Designing an antibody Fv against a DUF433 protein

The target was a DUF433 domain-containing protein from Gloeobacterales. Its site comprised two helical stretches and the adjoining loops.

Target sequence: MTNGRTPTAYRHIELTEDGQAILADSQIKVKQLAAEHTAWGSGPEALVGAHHPLTLAQILSALAYYYDHKEQLDSEIQSDQERTDQQRALQQQQPSPALEKLRALKAAQSIGQTEL

Starting Fv: VH: QVQLTESGPGLVAPSQSLSITCTVSGFSLTNYVLHWVRQPPGKGLEWLVVINLLGTNQYNSALKSRLSISKDNSKSQVFLKMNSLQTDDTAMYYCARALEMDYWGQGTTLTVSS VL: DIELTQSPATLSVTPGDSVSLSCRASQSVGKILHWYQQKSHESPRLLIKYGSKSVSGIPSRFSGSGSGTDFTLSINSVETEDFGMYFCQQYRNFIATFGGGTKLEIK

Predicted complex (target, then binder):
């Protein structure tokens, strides 16, 4: 049980201390389900199927909460996506140690030396 | 009435690029994702790519380096490009609607041959 | 990628027989598994969605069961128009794969 959770008017939906809407018996965020729904067209049946053991009642409550708070949640989803894209772009500018090791192995192979 | 229609060049030489179009009617591309699936003669179904409502996509990992997909919601069209064609890319190419692929086009045949 | 293994590869039956086709996933797909029929020279047709959910316009003799990794398509009293190929498909994590298919043919 997480202290500081606030009930909402939506059955199954609570707010965390940070104001994040979640499914009460899990840590699954309403905006996670909403992002899947809006990007992929996943209806209630698809969401139930992908998020076992969530029930149809839980999924429908999350979607109802989403549509009543659509402007706020769409903005949060967009901000999360922009943050993820920025982090990915920065990572591509600084190659990982594994990628640098692979490049070194390929270079060694191209000059006929031992494989590493 | 939901309808999907594929169109493409029919015959393409090896090493060239494929461009095929799926034209849809009876629904909006802002409400449904769209897949491309191919079937070589006498063989099973091979999924290629999906484009979602926001215009982003997921690819068959083995083919990702050769595929690109885009759409024009206002023209009700989805476009598939495949580079570096080989003879084993010869297949029927289908587009299909929704994650569960509830409607399919009739398919367009691509032959890759000299 | 999640592999789907269909068995048997070919199933020979007499009209009126009841049959079951198997689809096994290499890892759990929950209920995100769909069944298609493809007759010769036709596009695939969706038969069953989400493991067991009926599809409008599909005869009631087709049913599905299973979740996770083991799924079954059942045809109660096969009719002559049912002969053809049957494919399963999953799209967990929005990367789809198809099984290799089961050919249903007349004995």
């Amino acid at each position: 049980m997480t202290n500081g959770r606030t009930p909402t008017a939506y059955r199954h939906i609570e707010l965390t201390e940070d104001g994040q809407a979640i499914l009460a018996d899990s840590q699954i965020k309403v905006k996670q389900l909403a992002a899947e729904h809006t990007a992929w067209g996943s209806g209630p049946e698809a969401l139930v199927g992908a998020h076992h053991p969530l029930t149809l009642a839980q999924i429908l409550s999350a979607l109802a909460y989403y549509y009543d708070h659509k402007e706020q949640l769409d903005s949060e989803i967009q901000s999360d996506q922009e943050r993820t894209d920025q982090q990915r772009a920065l990572q591509q500018q600084q190659p990982s140690p594994a990628l640098e090791k692979l490049r070194a192995l390929k270079a060694a192979q191209s000059i006929g030396q031992t494989e590493l | 009435q939901v309808q999907l229609t594929e169109s493409g060049p029919g015959l393409v030489a090896p090493s060239q690029s494929l461009s095929i179009t799926c034209t849809v009617s009876g629904f909006s591309l802002t409400n449904y994702v769209l897949h491309w699936v191919r079937q070589p003669p006498g063989k099973g179904l091979e999924w290629l790519v999906v484009i979602n409502l926001l215009g982003t996509n997921q690819y068959n990992s083995a083919l990702k380096s050769r595929l690109s997909i885009s759409k024009d919601n206002s023209k009700s069209q989805v476009f598939l490009k495949m580079n570096s064609l080989q003879t084993d890319d010869t297949a029927m190419y289908y587009c299909a609607r929704a994650l569960e692929m509830d409607y399919w086009g009739q398919g367009t045949t691509l032959t890759v041959s000299s | 990628d999640i592999e789907l293994t269909q068995s048997p590869a070919t199933l020979s039956v007499t009209p009126g027989d009841s049959v079951s086709l198997s689809c096994r996933a290499s890892q759990s797909v929950g209920k995100i598994l769909h069944w298609y029929q493809q007759k010769s020279h036709e596009s695939p047709r969706l038969l069953i969605k989400y493991g067991s959910k009926s599809v409008s316009g599909i005869p009631s003799r087709f049913s599905g069961s299973g979740s996770g990794t083991d799924f079954t398509l059942s045809i109660n009293s096969v009719e002559t128009e049912d002969f053809g190929m049957y494919f399963c498909q999953q799209y967990r994590n929005f990367i789809a794969t198809f099984g290799g298919g089961t050919k249903l043919e007349i004995k």

Numbering runs sequentially along each chain. Binder residues are marked heavy or light, and unmarked residues are the target's. All structures and outcomes were computed rather than measured, with each effect resting on a model's rating of the predicted interface.

Initially, heavy V33, V50, N52, L53, L54, Q58 and L99 gathered around target A39 and W40, while light F94 met E36 and W40. Light K31, I32, Y50 and K53 covered target E45, A46, G49 and A50.

Trial 1. The way I see it, heavy Q58R/light G30F was a predicted gain for binding. Arginine lay against W40 as glutamine had, and phenylalanine grazed A50 and H52 as well as G49. Heavy L53 picked up G41, while light I32 left A46. Arginine's flat, charged end can suit an aromatic ring, but neither replacement was tested alone. This variant became the current lead.

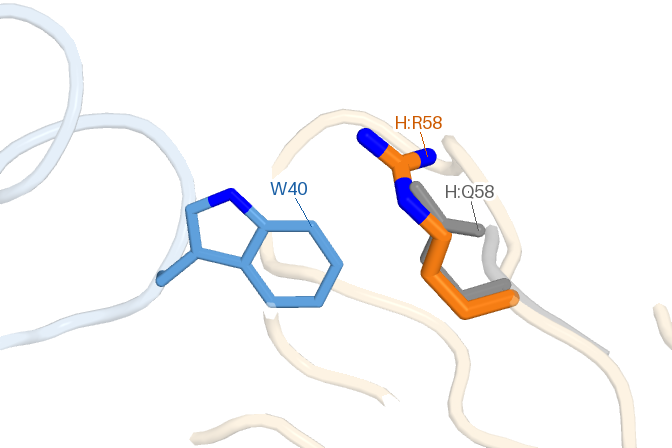
Heavy Q58R beside target W40, with the old side chain gray, the new one orange and target residues blue. Here and below, any dashes link polar atoms that lie close in one sampled model; the discussion ignores those that don't recur across predictions.

Trial 2. Carrying heavy N52S/R58G, the binder was predicted to bind far less readily than the current lead. Asparagine had rested against A39 and W40, and arginine against W40. The variant could not be placed reliably, so its contacts were unknown. Shortening both side chains may have removed support around the tryptophan.

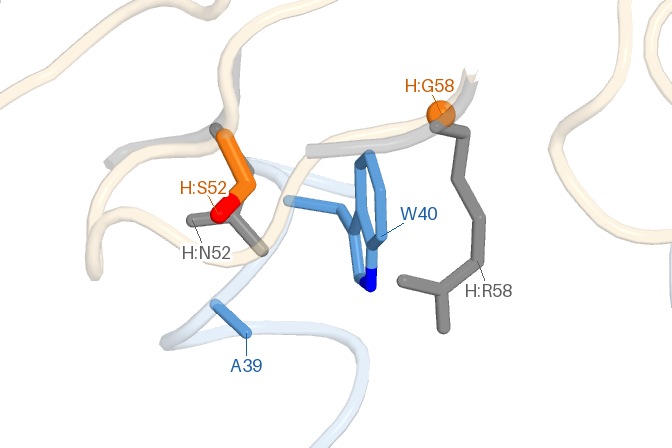
Heavy N52S/R58G laid onto the earlier design's pose, with target A39 and W40.

Trial 3. In the heavy N52W/light I32Y variant, the modelled bond with the target was far weaker than in the current lead. Heavy N52 had met A39 and W40, and light I32 had met G49 and A50. No dependable arrangement emerged for the variant. Perhaps one or both rings were too bulky to fit.

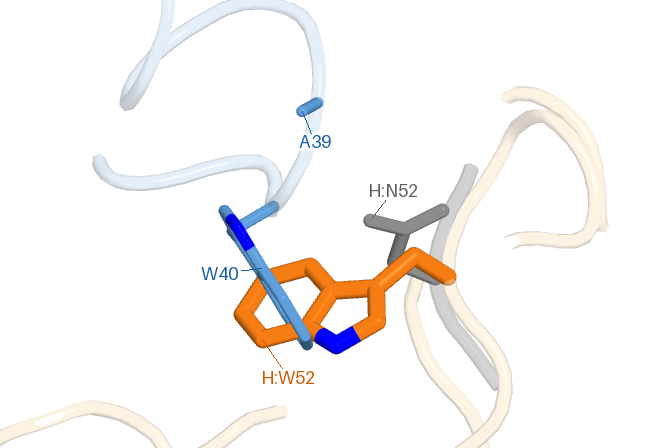
Heavy N52W superimposed on the earlier design's pose, with target A39 and W40.

Trial 4. Light F30N/I32S, when placed in the current lead, left predicted binding about where it was. Asparagine turned glancing contacts into packing against A50 and H52, plus a hydrogen bond to the A50 backbone. Serine exchanged isoleucine's contact with G49 and A50 for a hydrogen bond to the G49 backbone, and light K31 settled against G49. Polar gains may have balanced nonpolar losses, and the pair was not kept.

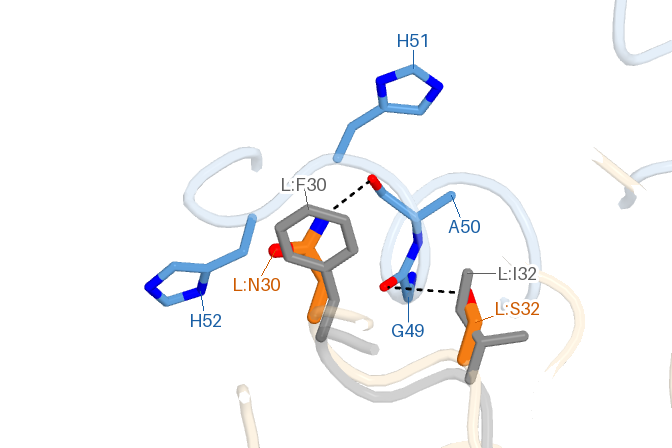
Light F30N/I32S with target G49, A50, H51 and H52.

Trial 5. With light F30K/K31L, the binder's predicted hold on the target tightened. Lysine lay against H52 and hydrogen-bonded to its backbone, where phenylalanine had only brushed the surface. Leucine kept the main-chain hydrogen bond to G49 and added packing there, and the binder shifted. Glycine leaves its backbone exposed, which may suit a nonpolar neighbor. Both replacements entered the current lead.

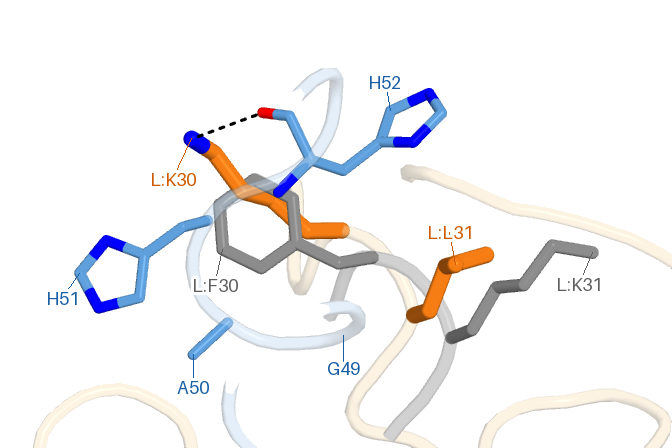
Light F30K/K31L with target G49, A50, H51 and H52.

Trial 6. Honestly, the light L31E/Y50L mutant looked like a step backward in the prediction. Glutamate preserved the G49 contacts, and leucine met E45 and A46 as tyrosine had. However, the binder moved and light K30 lost its hold on H52. Added negative charge near an acidic helix, or loss of the broad ring, may have been responsible.

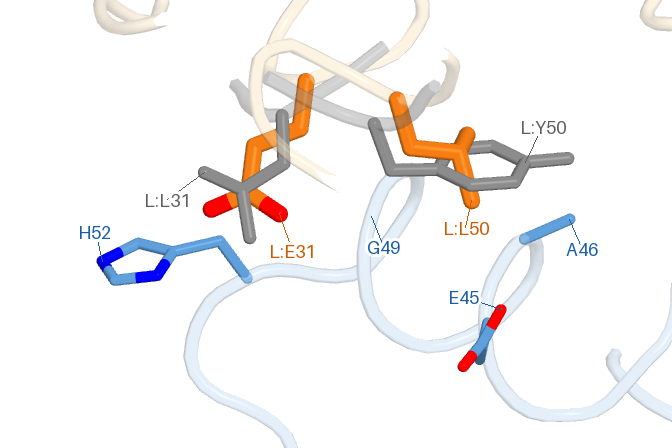
Light L31E/Y50L with target E45, A46, G49 and H52.

Trial 7. As I read it, heavy Y32H/N57A was a non-event for predicted binding. Neither position touched the target consistently before or after, which probably explains the indifference. The current lead stayed as it was.

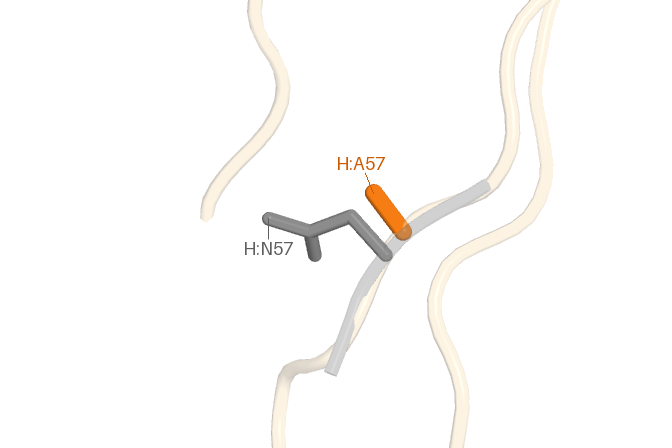
Heavy N57A, with no target residue close enough to be drawn.

Trial 8. Given heavy L53M/R58Y, the binder was expected to bind less readily. Methionine retained leucine's contacts with A39, W40 and G41 and also reached T38, while tyrosine took arginine's place against W40. The binder shifted, but the contacts did not explain the decline. Touching more residues was no guarantee of a better design.

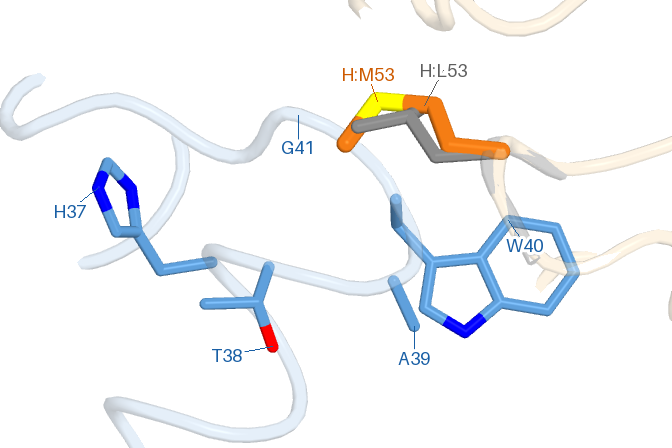
Heavy L53M with target H37, T38, A39, W40 and G41.

Trial 9. In the heavy L54M/light F94T variant, computed binding was weaker than in the current lead. Methionine met A39 just as leucine had. Threonine still touched W40 but lacked phenylalanine's contact with E36. Losing the large ring seemed the likelier cause, although the replacements were not separated.

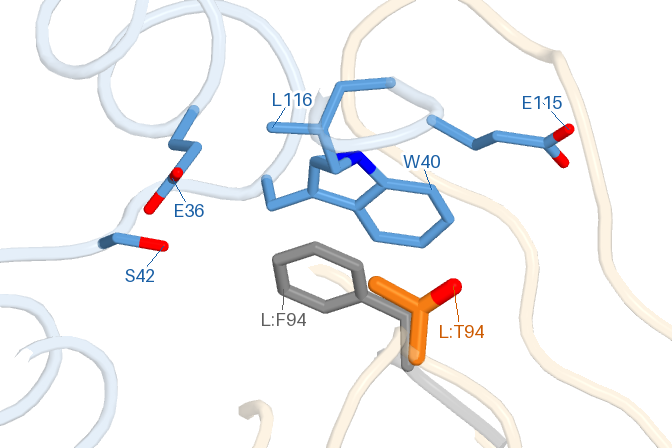
Light F94T with target E36, W40, S42, E115 and L116.

Trial 10. Heavy L53N/light F94S, introduced into the current lead, shifted predicted binding sharply for the worse. Asparagine kept the A39 contacts and hydrogen-bonded to the T38 backbone, but gave up W40 and G41. Serine kept W40 and lost E36, and the binder moved. A new hydrogen bond apparently could not repay the loss of nonpolar surface around the tryptophan.

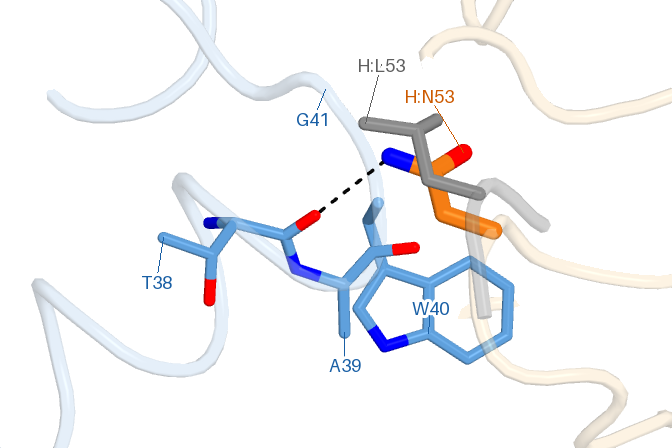
Heavy L53N with target T38, A39, W40 and G41.

Trial 11. With heavy L53V/L99G, the modelled hold on the target loosened. Valine retained the A39 contacts but no longer reached W40 or G41. Glycine made no lasting contact where heavy L99 had covered W40 and S42, and the binder repositioned. Both shorter residues probably left this loop less enclosed.

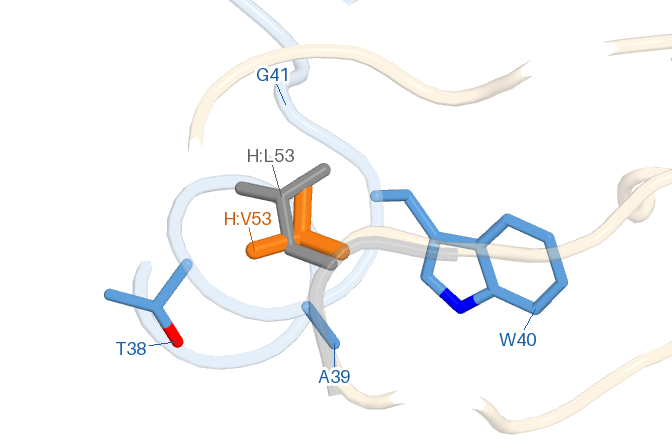
Heavy L53V with target T38, A39, W40 and G41.

Trial 12. Frankly, the light K30Q/F94Y mutant looked like a setback for predicted binding. Glutamine hydrogen-bonded to the backbone of H51 and H52 but lost lysine's packing against H52. Tyrosine stayed on W40 and swapped packing against E36 for a hydrogen bond, as the binder shifted. Polar groups must shed water to pair up, so these bonds may have earned little.

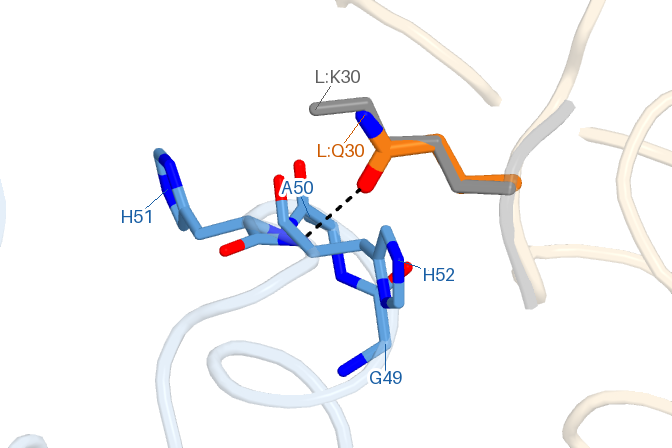
Light K30Q with target G49, A50, H51 and H52.

Trial 13. To my eye, heavy N52Y/light I32H was a large loss for predicted binding. The old side chains had met A39 and W40, and G49 and A50, respectively, but the variant's placement was too uncertain to read. As in trial 3, rings at both positions may have caused crowding, with neither singled out.

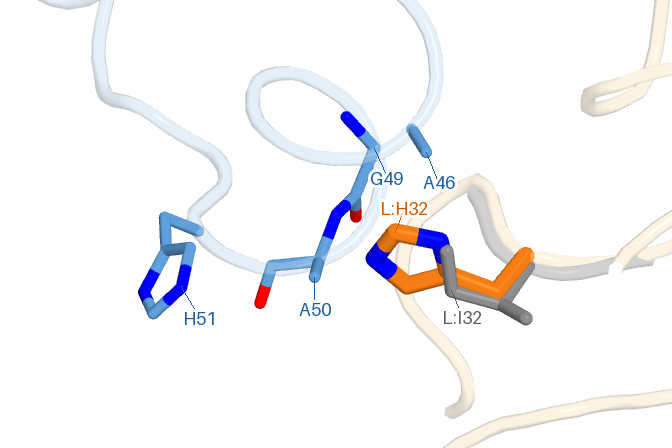
Light I32H overlaid on the earlier design's pose, with target A46, G49, A50 and H51.

Trial 14. Bearing heavy L53I/R58H, the binder was predicted to bind less readily. Isoleucine kept the A39 and W40 contacts but lost G41, histidine remained against W40, and the binder moved. Isoleucine branches nearer the backbone than leucine, and histidine is shorter than arginine and mostly uncharged. Either difference could have mattered.

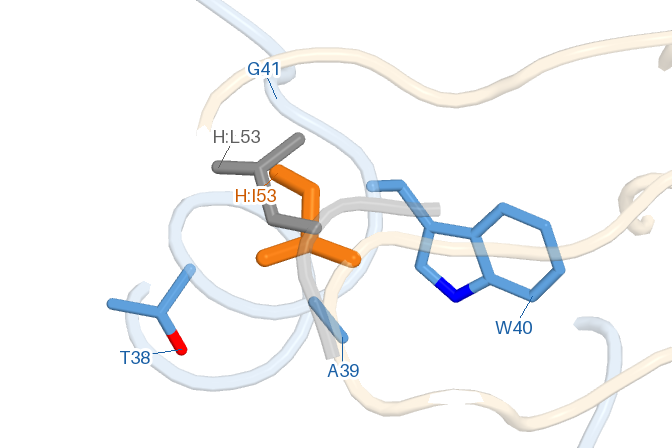
Heavy L53I with target T38, A39, W40 and G41.

Trial 15. In the light I32L/K53L variant, the computed bond with the target was stronger than in the current lead. Light L32 covered G49 and A50 as isoleucine had. Light K53, originally salt-bridged to E45, had by then only a faint contact with it, whereas leucine rested against it, plausibly along glutamate's nonpolar stem. Heavy N52 gained a hydrogen bond to the A39 backbone, and light K30 stopped packing against H52. Both replacements joined the current lead.

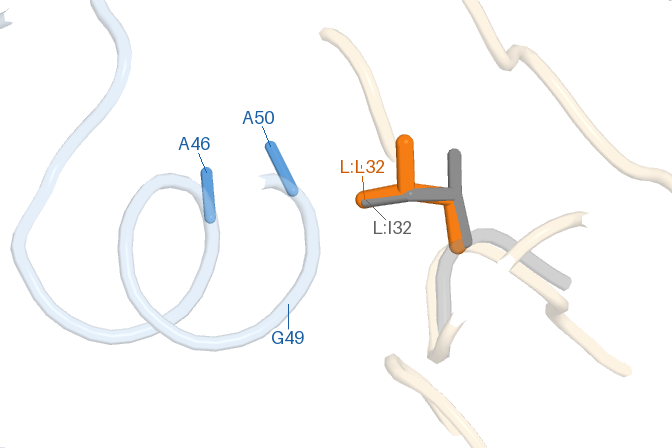
Light I32L with target A46, G49 and A50.

Trial 16. Light Y50V/L53V, when placed in the current lead, shifted predicted binding unfavorably. Both valines still touched E45, but tyrosine's contact with A46 disappeared. Light K30 gained a hydrogen bond to the A50 backbone. The smaller side chains probably covered this helix less fully.

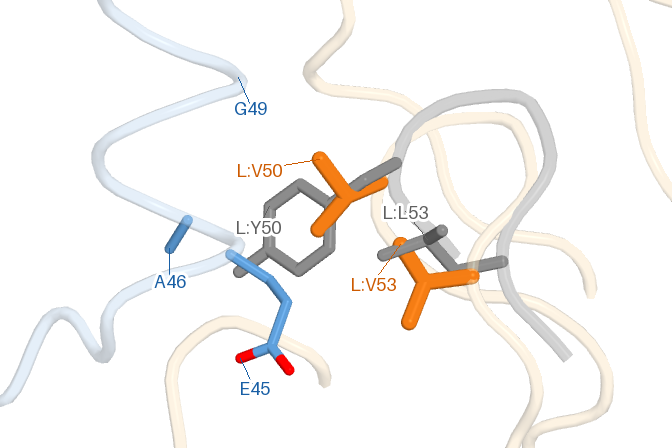
Light Y50V/L53V with target E45, A46 and G49.

Trial 17. With heavy V50Q/light F94R, the binder's predicted hold loosened greatly. Both positions touched W40 before and after, so the contacts alone offered no explanation. Burying an amide and a charge where nonpolar side chains had been may have been costly.

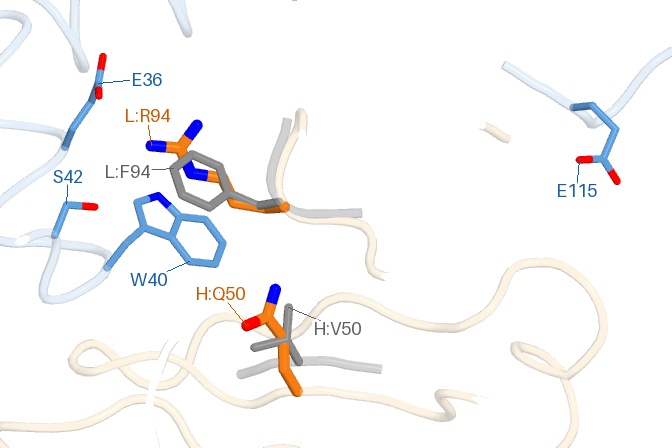
Heavy V50Q/light F94R with target E36, W40, S42 and E115.

The best design came from trial 15 and was predicted to be far better than the start, with a confidently modelled interface. It carried heavy Q58R and light G30K/K31L/I32L/K53L.

Final Fv: VH: QVQLTESGPGLVAPSQSLSITCTVSGFSLTNYVLHWVRQPPGKGLEWLVVINLLGTNRYNSALKSRLSISKDNSKSQVFLKMNSLQTDDTAMYYCARALEMDYWGQGTTLTVSS VL: DIELTQSPATLSVTPGDSVSLSCRASQSVKLLLHWYQQKSHESPRLLIKYGSLSVSGIPSRFSGSGSGTDFTLSINSVETEDFGMYFCQQYRNFIATFGGGTKLEIK

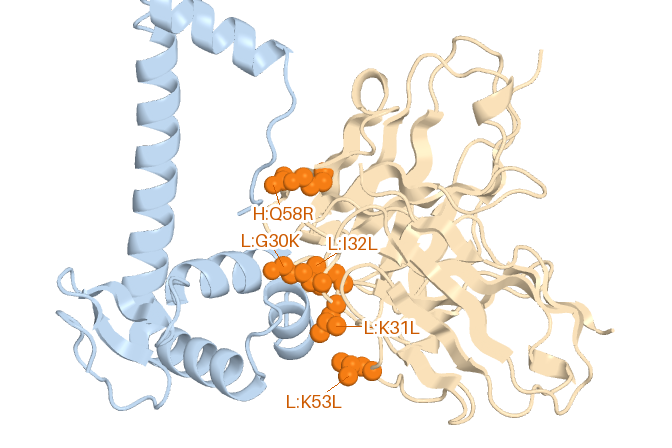
The whole final complex, with the target pale blue, the binder pale orange and side chains that differ from the start as orange spheres.

Because replacements came in pairs, preferences at single positions remain inferences. Above all, the predictions favored a close, largely nonpolar enclosure for target W40, built from heavy V33, V50, L53 and L99 and light F94, with arginine at heavy 58. Beside it, heavy N52 and the main chain of heavy L53 hydrogen-bonded to the A39 backbone, while heavy L54 rested against that residue.

From target E45 to A50, they favored leucines at light 31, 32 and 53 and tyrosine at light 50, with a main-chain hydrogen bond from light 31 to G49 and a salt bridge from framework residue light K49 to E45.

They disfavored pairs that shrank heavy N52 or gave it a ring, replaced heavy L53 or heavy R58, removed the ring of light Y50, or put smaller or more polar side chains around W40, even when new hydrogen bonds formed.